User: The target is the carboxypeptidase regulatory-like domain-containing protein from the bacterium Posidoniimonas corsicana, and the binder is a minibinder of 82 residues.
Target sequence: MTLALLAACGCDDGAVRAAGTVLLEGAPAAGGRLTLTPVSGGERAFGMIDSAGRFDLRARDSSGVAPGSYRVSFRGKLDDRLRARLQQRSINIPNAGELTMVYESPQQATFDVPPEGGEDLQISISKSEGWQVFVSE
Starting design: SSSLFVVRIEIPTKSLSYEDVRDLIKEKLPDYPVEQIKKDGEGGDVEVNKDGSVSLIFLPGKDAEEKLETYLEIIKVLLENN

In silico complex, binder last:
Amino acid sequence: MTLALLAACGCDDGAVRAAGTVLLEGAPAAGGRLTLTPVSGGERAFGMIDSAGRFDLRARDSSGVAPGSYRVSFRGKLDDRLRARLQQRSINIPNAGELTMVYESPQQATFDVPPEGGEDLQISISKSEGWQVFVSE
Amino acid sequence: SSSLFVVRIEIPTKSLSYEDVRDLIKEKLPDYPVEQIKKDGEGGDVEVNKDGSVSLIFLPGKDAEEKLETYLEIIKVLLENN
């Protein structure tokens, strides 16, 4: 079965809405930024992640993104356990709150934006599954 | 098939050169192997980026557990002296 190419918004030059949730270790990632790089070349997509783990991707010249396969880079806050251990080691670490963690998929691991787009897409980063990126419906 | 993320901790130091980072770590953490401090993209545990920030690089799991204590000390040294 082929989904219709006539998605409601973002269809003028094939751009579609790509929104969803980032899960980190099974829980919504609170904050952060996604950068998605097309495997086949083309324009990158970006999305800020809100406090509930929601993202809504955009390419620079569009209100949506092109369907296709992307490599994922997720930049988030330092893990709470690591932050707590830093606090235990020093009272006076300036700018420790600006530390970030970056998770970058290898070139072969892709996140696929479907031809019809979606609002409930999922990017899941999990240690128990080898830190994989998944698309779910 | 599964894919494994490479993880890095980004330390937002300002304007430190590779030599600045190497020399500071050598002074404050003299047992740390300086050959693991590399410029961006050269394949080290500690990479000094062109913008002066520093990345601490690991794979999750055993690699991270083995490096964690040392990485916490590097973070402390760099943030206290930048």
What does the binding site look like, and how does the starting design sit on it?

Expert: The site combines a strand, target residues Thr100 to Glu104, with a neighbouring helix that carries Leu82, Arg85, Leu86 and Arg89. Loops around Ile93, Pro106 and Lys127 border it. In the starting model, the binder's first strand, residues 6 to 11, pairs with the target strand through backbone hydrogen bonds. The binder's second helix lies against the target helix, with leucines on its greasy residues and glutamates facing its arginines. Nothing here was measured: the structures are computed, and so is every effect on binding.

User: Step 1 is arginine 8 to methionine, in the middle of the binder's first strand. What happens?

Expert: Arginine 8 to methionine leaves predicted affinity about where it was, so the starting design remains the best design so far. Arg8 makes a backbone hydrogen bond with the target's Val102, packs against that residue, and forms a salt bridge with Glu104. Met8 keeps the backbone bond and rests on both residues, but the salt bridge is gone. Perhaps the greasy contact makes up for the lost charge pair.

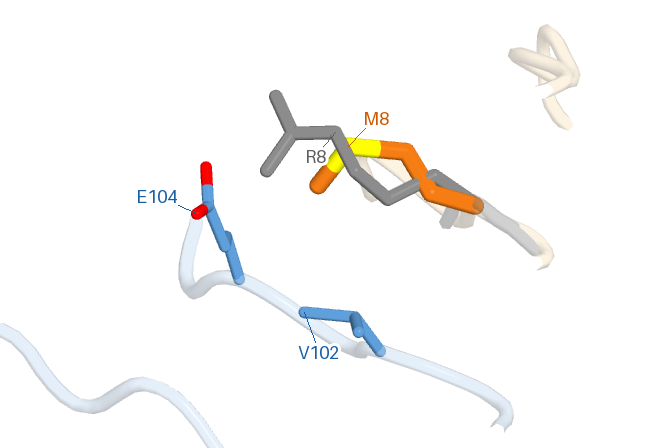
Arginine 8 to methionine, with the old side chain in gray, the new one in orange, and the target's Val102 and Glu104 in blue. Here and below, any dashes link polar atoms that lie close in one sampled model; the description keeps to bonds found in a majority of the models.

User: Step 2 is isoleucine 11 to proline, at the far end of the same strand. Does the design tolerate it?

Expert: Isoleucine 11 to proline is a far poorer predicted binder, and the substitution is dropped. Ile11 packs against the target's Leu99. With Pro11 the model no longer settles on a trustworthy bound arrangement, so there are no new contacts to compare. A likely reason is that proline's small ring cannot replace isoleucine's greasy side chain against Leu99.

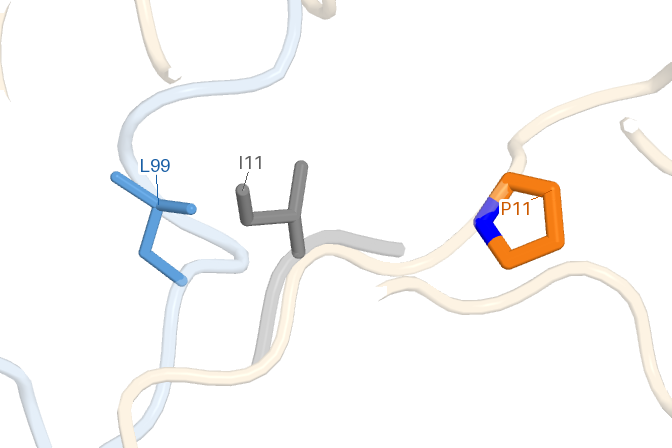
Isoleucine 11 to proline, with the variant laid onto the earlier design's pose beside the target's Leu99.

User: Step 3 moves to the loop before the strand: leucine 4 to tyrosine. How does it do?

Expert: Leucine 4 to tyrosine brings no real change in predicted affinity, and the best design so far stands. Leu4 only grazes the target's Pro106, Gly130 and Trp131, while Tyr4 has similarly slight contact with Pro106 and Gly130. A side chain with so little hold on the target probably has little to lose or gain here.

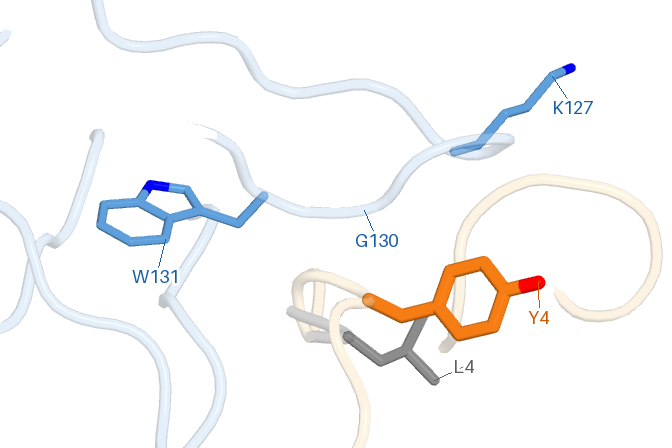
Leucine 4 to tyrosine, near the target's Lys127, Gly130 and Trp131.

User: Step 4 is next door in that loop: phenylalanine 5 to tryptophan. What is the result?

Expert: Phenylalanine 5 to tryptophan comes out ahead in the prediction, by a plain margin, and becomes the best design so far. Phe5 already packs against the target's Tyr103, Glu104, Ser105, Ile125, Trp131 and Val133. Trp5 gives up Trp131 but keeps the others, and adds Val72 and Pro106. The larger aromatic surface may suit this mostly greasy patch better.

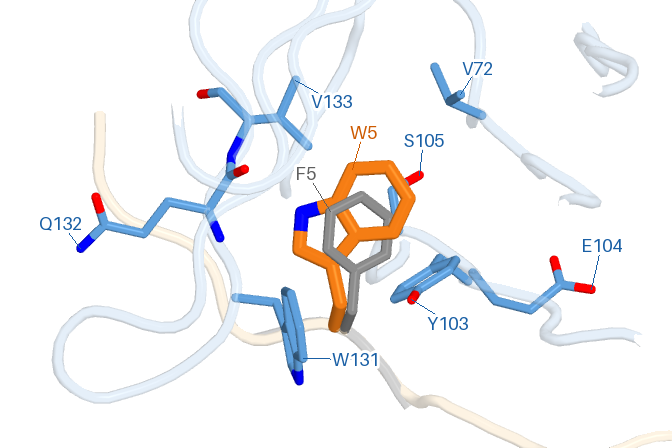
Phenylalanine 5 to tryptophan, among the target's Val72, Tyr103, Glu104, Ser105, Trp131, Gln132 and Val133.

User: Step 5 repeats leucine 4 to tyrosine, now beside Trp5. Does the new neighbour matter?

Expert: Leucine 4 to tyrosine again makes no clear difference to predicted affinity, so Leu4 stays. Before the substitution, Leu4 brushes the target's Pro106, Gly130 and Trp131; afterwards, Tyr4 touches only Pro106, and lightly. The binder's Val7 also loses its packing on Trp131. Position 4 still looks like a marginal spot, where side-chain size counts for little between these two residues.

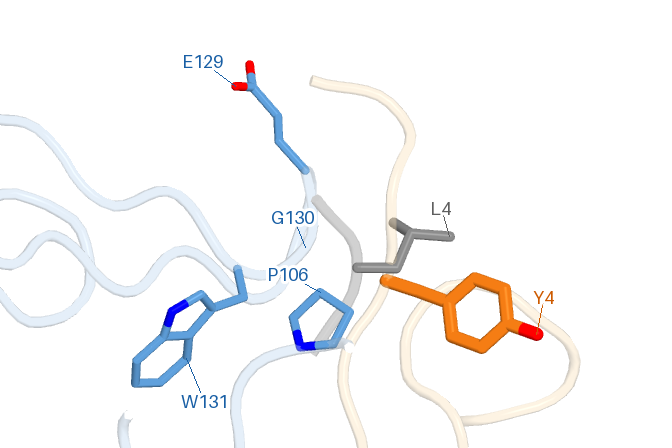
Leucine 4 to tyrosine in the design with Trp5, near the target's Pro106, Glu129, Gly130 and Trp131.

User: Step 6 returns to the end of the strand with isoleucine 11 to serine. Is that any different from proline?

Expert: Isoleucine 11 to serine also falls far behind in the prediction, and Ile11 is kept. Its packing on the target's Leu99 is again the contact at stake, and again the model gives no bound arrangement worth trusting. Serine is small and polar, so it probably cannot supply the greasy contact that isoleucine makes.

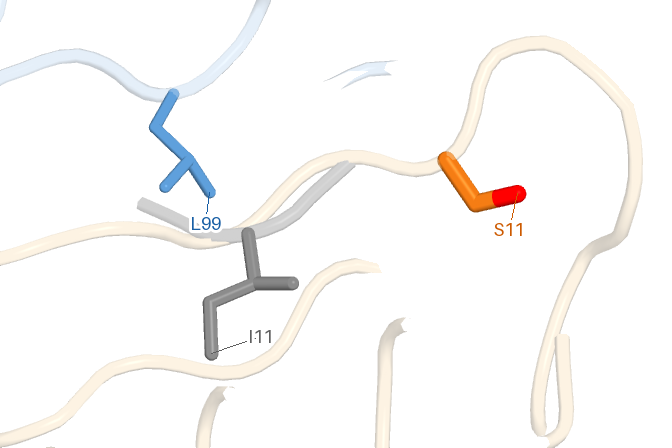
Isoleucine 11 to serine, with the variant laid onto the earlier design's pose beside the target's Leu99.

User: Step 7 is lysine 67 to methionine, on the binder's second helix. What does the model say?

Expert: Lysine 67 to methionine is a better predicted binder, plainly so, and is carried forward with Trp5. Yet neither Lys67 nor Met67 has a steady contact with the target. The one recorded gain is elsewhere: the binder's Ala64 now packs on the target's Val133. The contacts don't really explain this improvement, so its cause stays open.

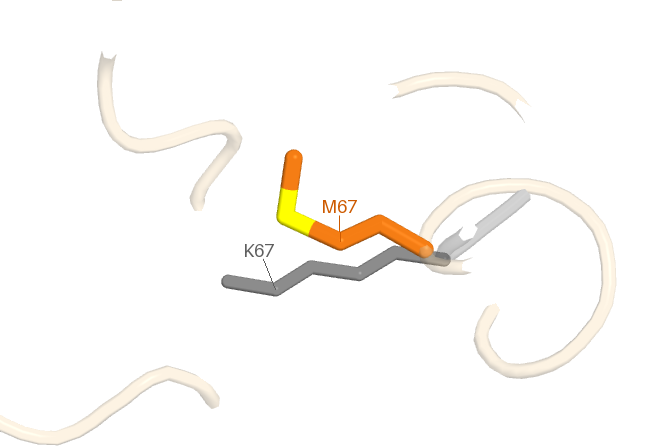
Lysine 67 to methionine on the binder's second helix, with no target residue close enough to be drawn.

User: Step 8 tries a bigger ring in the first loop: leucine 4 to tryptophan. Does it help?

Expert: Leucine 4 to tryptophan makes the modelled interaction weaker, and the best design so far keeps Leu4. In this design Leu4 lightly touches the target's Pro106, Ser128 and Glu129. Trp4 packs more firmly, but only on Glu129. A bulky, mostly greasy ring against a charged residue is perhaps a poor match.

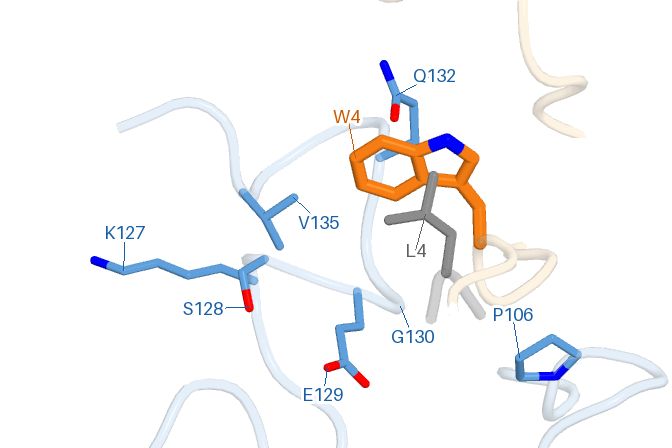
Leucine 4 to tryptophan, near the target's Pro106, Lys127, Ser128, Glu129, Gly130, Gln132 and Val135.

User: Step 9 goes the other way in size: leucine 4 to alanine. And now?

Expert: With leucine 4 to alanine, predicted affinity barely moves, and Leu4 remains. The old side chain skims Pro106, Ser128 and Glu129 on the target; the new one skims Pro106 and Glu129. Trimming the side chain seems to cost little because it was doing little.

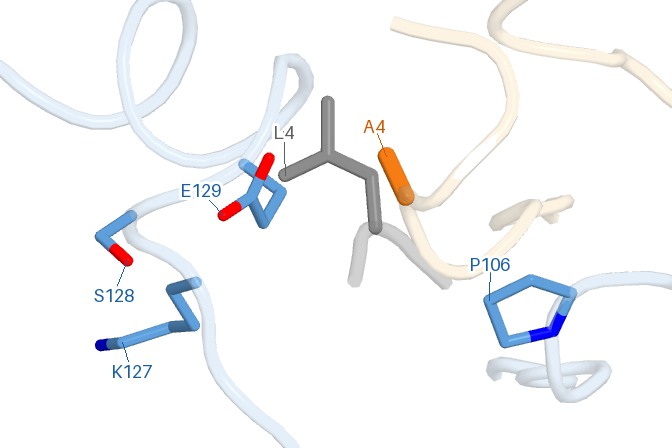
Leucine 4 to alanine, near the target's Pro106, Lys127, Ser128 and Glu129.

User: Step 10 is leucine 72 to tyrosine, on the face of the second helix that meets the target helix. Is the swap accepted?

Expert: Leucine 72 to tyrosine is a poorer predicted binder, and it is not kept. Leu72 packs against the target's Arg85, Leu86 and Arg89. Tyr72 loses Arg85, though its side chain gains hydrogen bonds to Ser90 and to the backbone of Arg89. Meanwhile the binder's Glu73 loses its salt bridge with Arg89, and Val7 and Ala64 each lose a contact. The new polar bonds probably don't repay those losses.

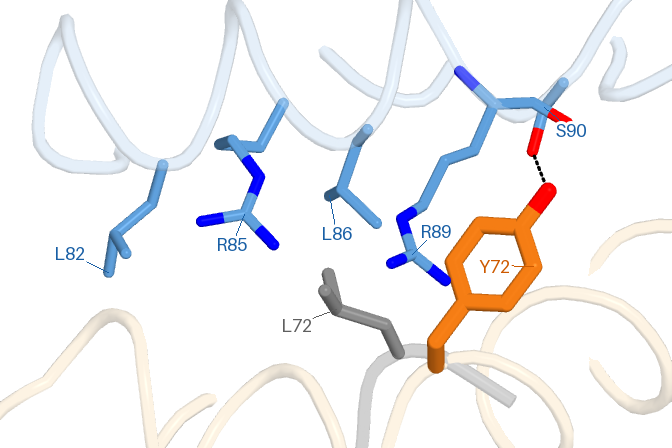
Leucine 72 to tyrosine, against the target's Leu82, Arg85, Leu86, Arg89 and Ser90.

User: Step 11 is tryptophan 5 to phenylalanine, which puts the starting residue back at that position, now with Met67 present. What follows?

Expert: Tryptophan 5 to phenylalanine falls far behind in the prediction, so Trp5 stays. Phe5 still packs on the target's Val72, Tyr103, Glu104, Ser105 and Ile125, and it gains Val133 and Val135 while losing Pro106. The binder's Leu72 also lets go of Arg85. Less aromatic surface is a plausible cause, but the contacts alone don't account for so large a drop.

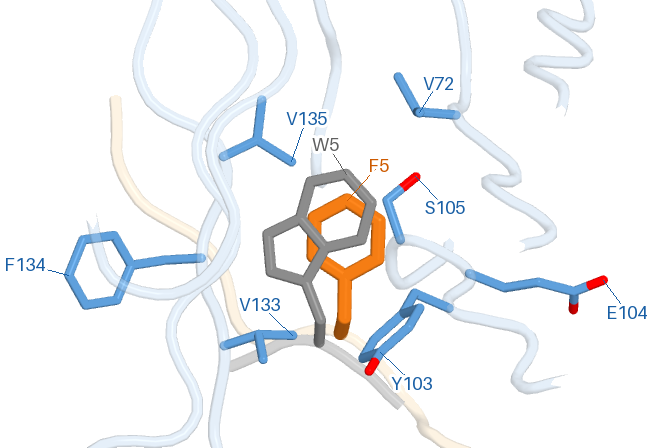
Tryptophan 5 to phenylalanine, among the target's Val72, Tyr103, Glu104, Ser105, Val133, Phe134 and Val135.

User: Step 12 is leucine 79 to phenylalanine, near the end of the second helix. Any effect?

Expert: Leucine 79 to phenylalanine ranks level with the best design so far, which is left unchanged. Both side chains pack on the target's Ile93 and Leu99. Around them, small contacts trade places: Trp5 gains Val133, while Pro12 loses Leu99 and Ala64 loses Val133. One greasy side chain seems to stand in for another here.

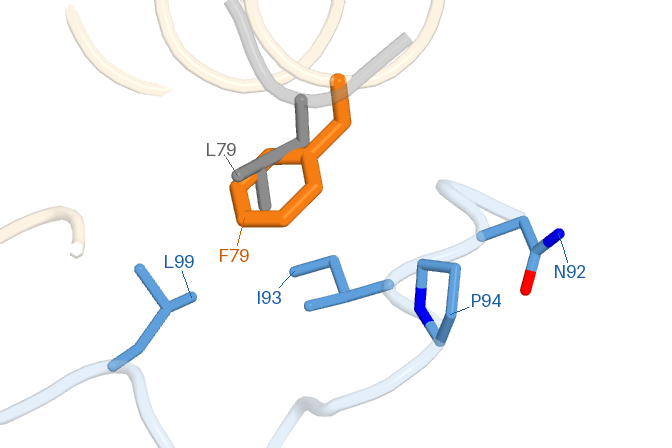
Leucine 79 to phenylalanine, near the target's Asn92, Ile93, Pro94 and Leu99.

User: Step 13 is proline 12 to tyrosine, just past the end of the first strand. Where does that land?

Expert: Proline 12 to tyrosine gives much the same predicted affinity, and Pro12 is retained. Pro12 packs on the target's Glu98 and Leu99; Tyr12 loses that packing but makes a backbone hydrogen bond with Glu98. The binder's Thr13 also comes to rest on Glu98, while Leu79 leaves Ile93. Gains and losses may simply cancel.

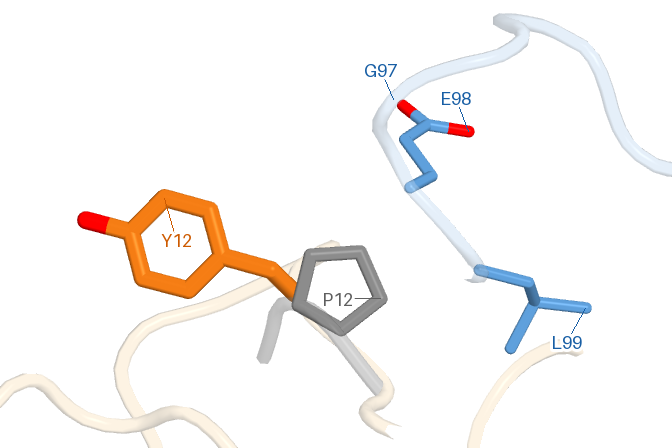
Proline 12 to tyrosine, near the target's Gly97, Glu98 and Leu99.

User: Step 14 is proline 60 to leucine, in the loop leading into the second helix. What changes?

Expert: With proline 60 to leucine, predicted affinity is plainly higher, and this becomes the best design so far, alongside Trp5 and Met67. Pro60 has no steady contact with the target. Leu60 packs on Tyr103, Ser126 and Lys127, and its backbone hydrogen-bonds with Ser128. The binder's Ser2 also gains hydrogen bonds with Gln107 and Gln108, while Val7, Arg8 and Ala64 each lose a packing contact. The likeliest benefit is a greasy side chain now covering part of Tyr103.

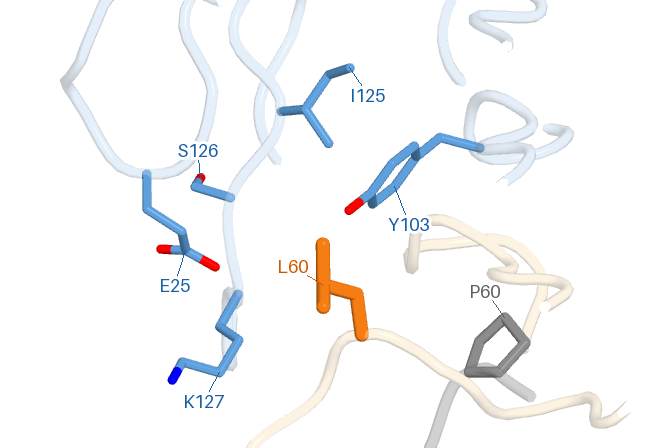
Proline 60 to leucine, with the old binder laid onto the new pose, near the target's Glu25, Tyr103, Ile125, Ser126 and Lys127.

User: Step 15 is serine 2 to lysine, close to the start of the chain. Does a longer, charged side chain do anything?

Expert: Serine 2 to lysine leaves the prediction essentially where it was, and Ser2 is kept. Ser2 bonds through its backbone with the target's Gln107 and Gln108, and through its side chain to Gln108. Lys2 loses only the side-chain bond. The backbone bonds, which survive, may be what matters most at this position.

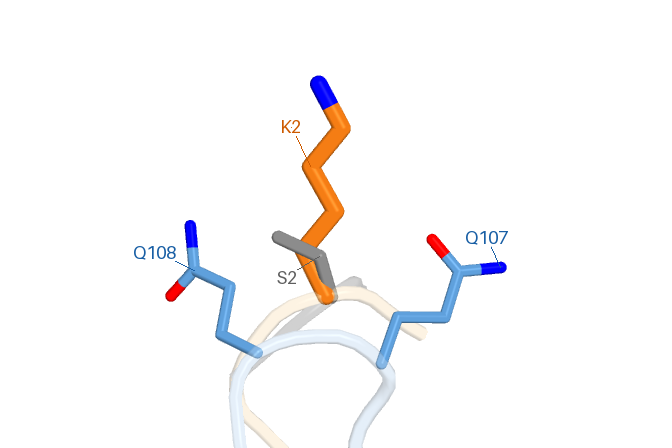
Serine 2 to lysine, beside the target's Gln107 and Gln108.

User: Step 16 is isoleucine 11 to arginine, so a long, charged side chain goes opposite Leu99. How does it fare?

Expert: Isoleucine 11 to arginine is a far weaker binder in the prediction, and Ile11 stays. As with proline and serine, the model finds no dependable bound arrangement, and the packing on the target's Leu99 can't be counted on. Arginine is long enough, but its charge is probably unwelcome against a greasy leucine.

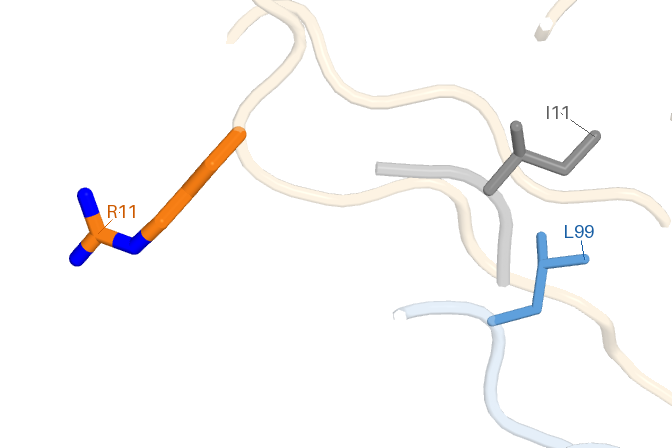
Isoleucine 11 to arginine, with the variant laid onto the earlier design's pose beside the target's Leu99.

User: Step 17 is valine 6 to threonine, at the start of the first strand. What is the verdict?

Expert: Valine 6 to threonine neither raises nor lowers predicted affinity to any clear degree, and Val6 remains. Both residues make the same backbone hydrogen bond with the target's Glu104. Since that bond doesn't depend on the side chain, and the two are similar in size, the swap probably has little to act on.

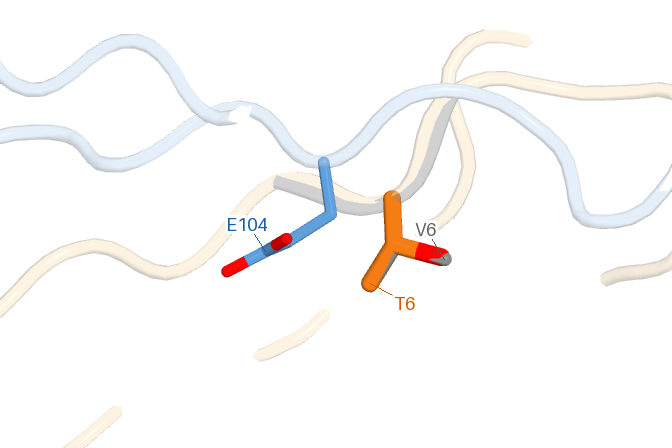
Valine 6 to threonine, beside the target's Glu104.

User: Which design finishes on top, and how does it compare with the start?

Expert: The best overall is the design from step 14, which carries three substitutions: phenylalanine 5 to tryptophan, proline 60 to leucine and lysine 67 to methionine. It is a far better predicted binder than the starting design, and its modelled interface is confident. Whether it binds in reality is unknown.
Final design: SSSLWVVRIEIPTKSLSYEDVRDLIKEKLPDYPVEQIKKDGEGGDVEVNKDGSVSLIFLLGKDAEEMLETYLEIIKVLLENN

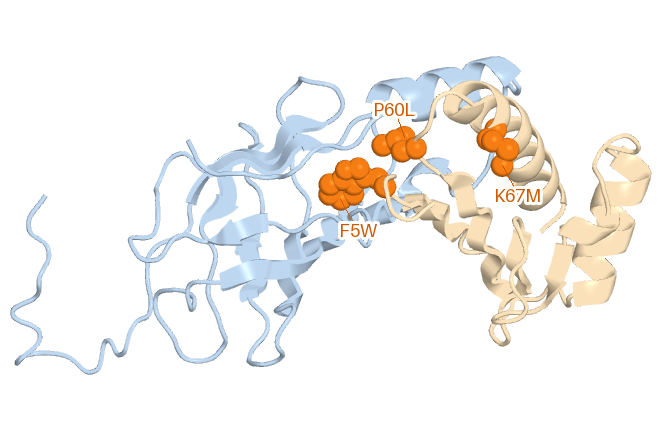
The whole final complex, with the target in pale blue, the binder in pale orange, and the side chains that differ from the start as orange spheres.

User: So what does this target want from a binder?

Expert: The predictions favor a strand that pairs with target residues 100 to 104, anchored by greasy side chains at its ends. Position 5 calls for a large aromatic, with tryptophan ahead of phenylalanine in both directions tested. Position 11 needs isoleucine's greasy bulk against Leu99; proline, serine and arginine all fail there by a wide margin.

On the second helix, leucine at 72 is favored over tyrosine, while 79 accepts either leucine or phenylalanine. Glutamates at 65, 69 and 73 face the target's Arg85 and Arg89 in the final model. Those charge pairs look sensible, though no step replaces the glutamates directly. In the loop before that helix, leucine at 60 outdoes proline, probably by reaching Tyr103. Methionine at 67 is also favored over lysine, for reasons the contacts don't show.

Other positions are forgiving. Position 4 takes leucine, tyrosine or alanine, but tryptophan is best avoided. Positions 2, 6, 8 and 12 each accept the one alternative tried, and at 2, 6 and 8 the backbone hydrogen bonds persist. The predictions therefore favor keeping the strand pairing and the greasy anchors intact, and avoiding polar or charged residues opposite Leu99.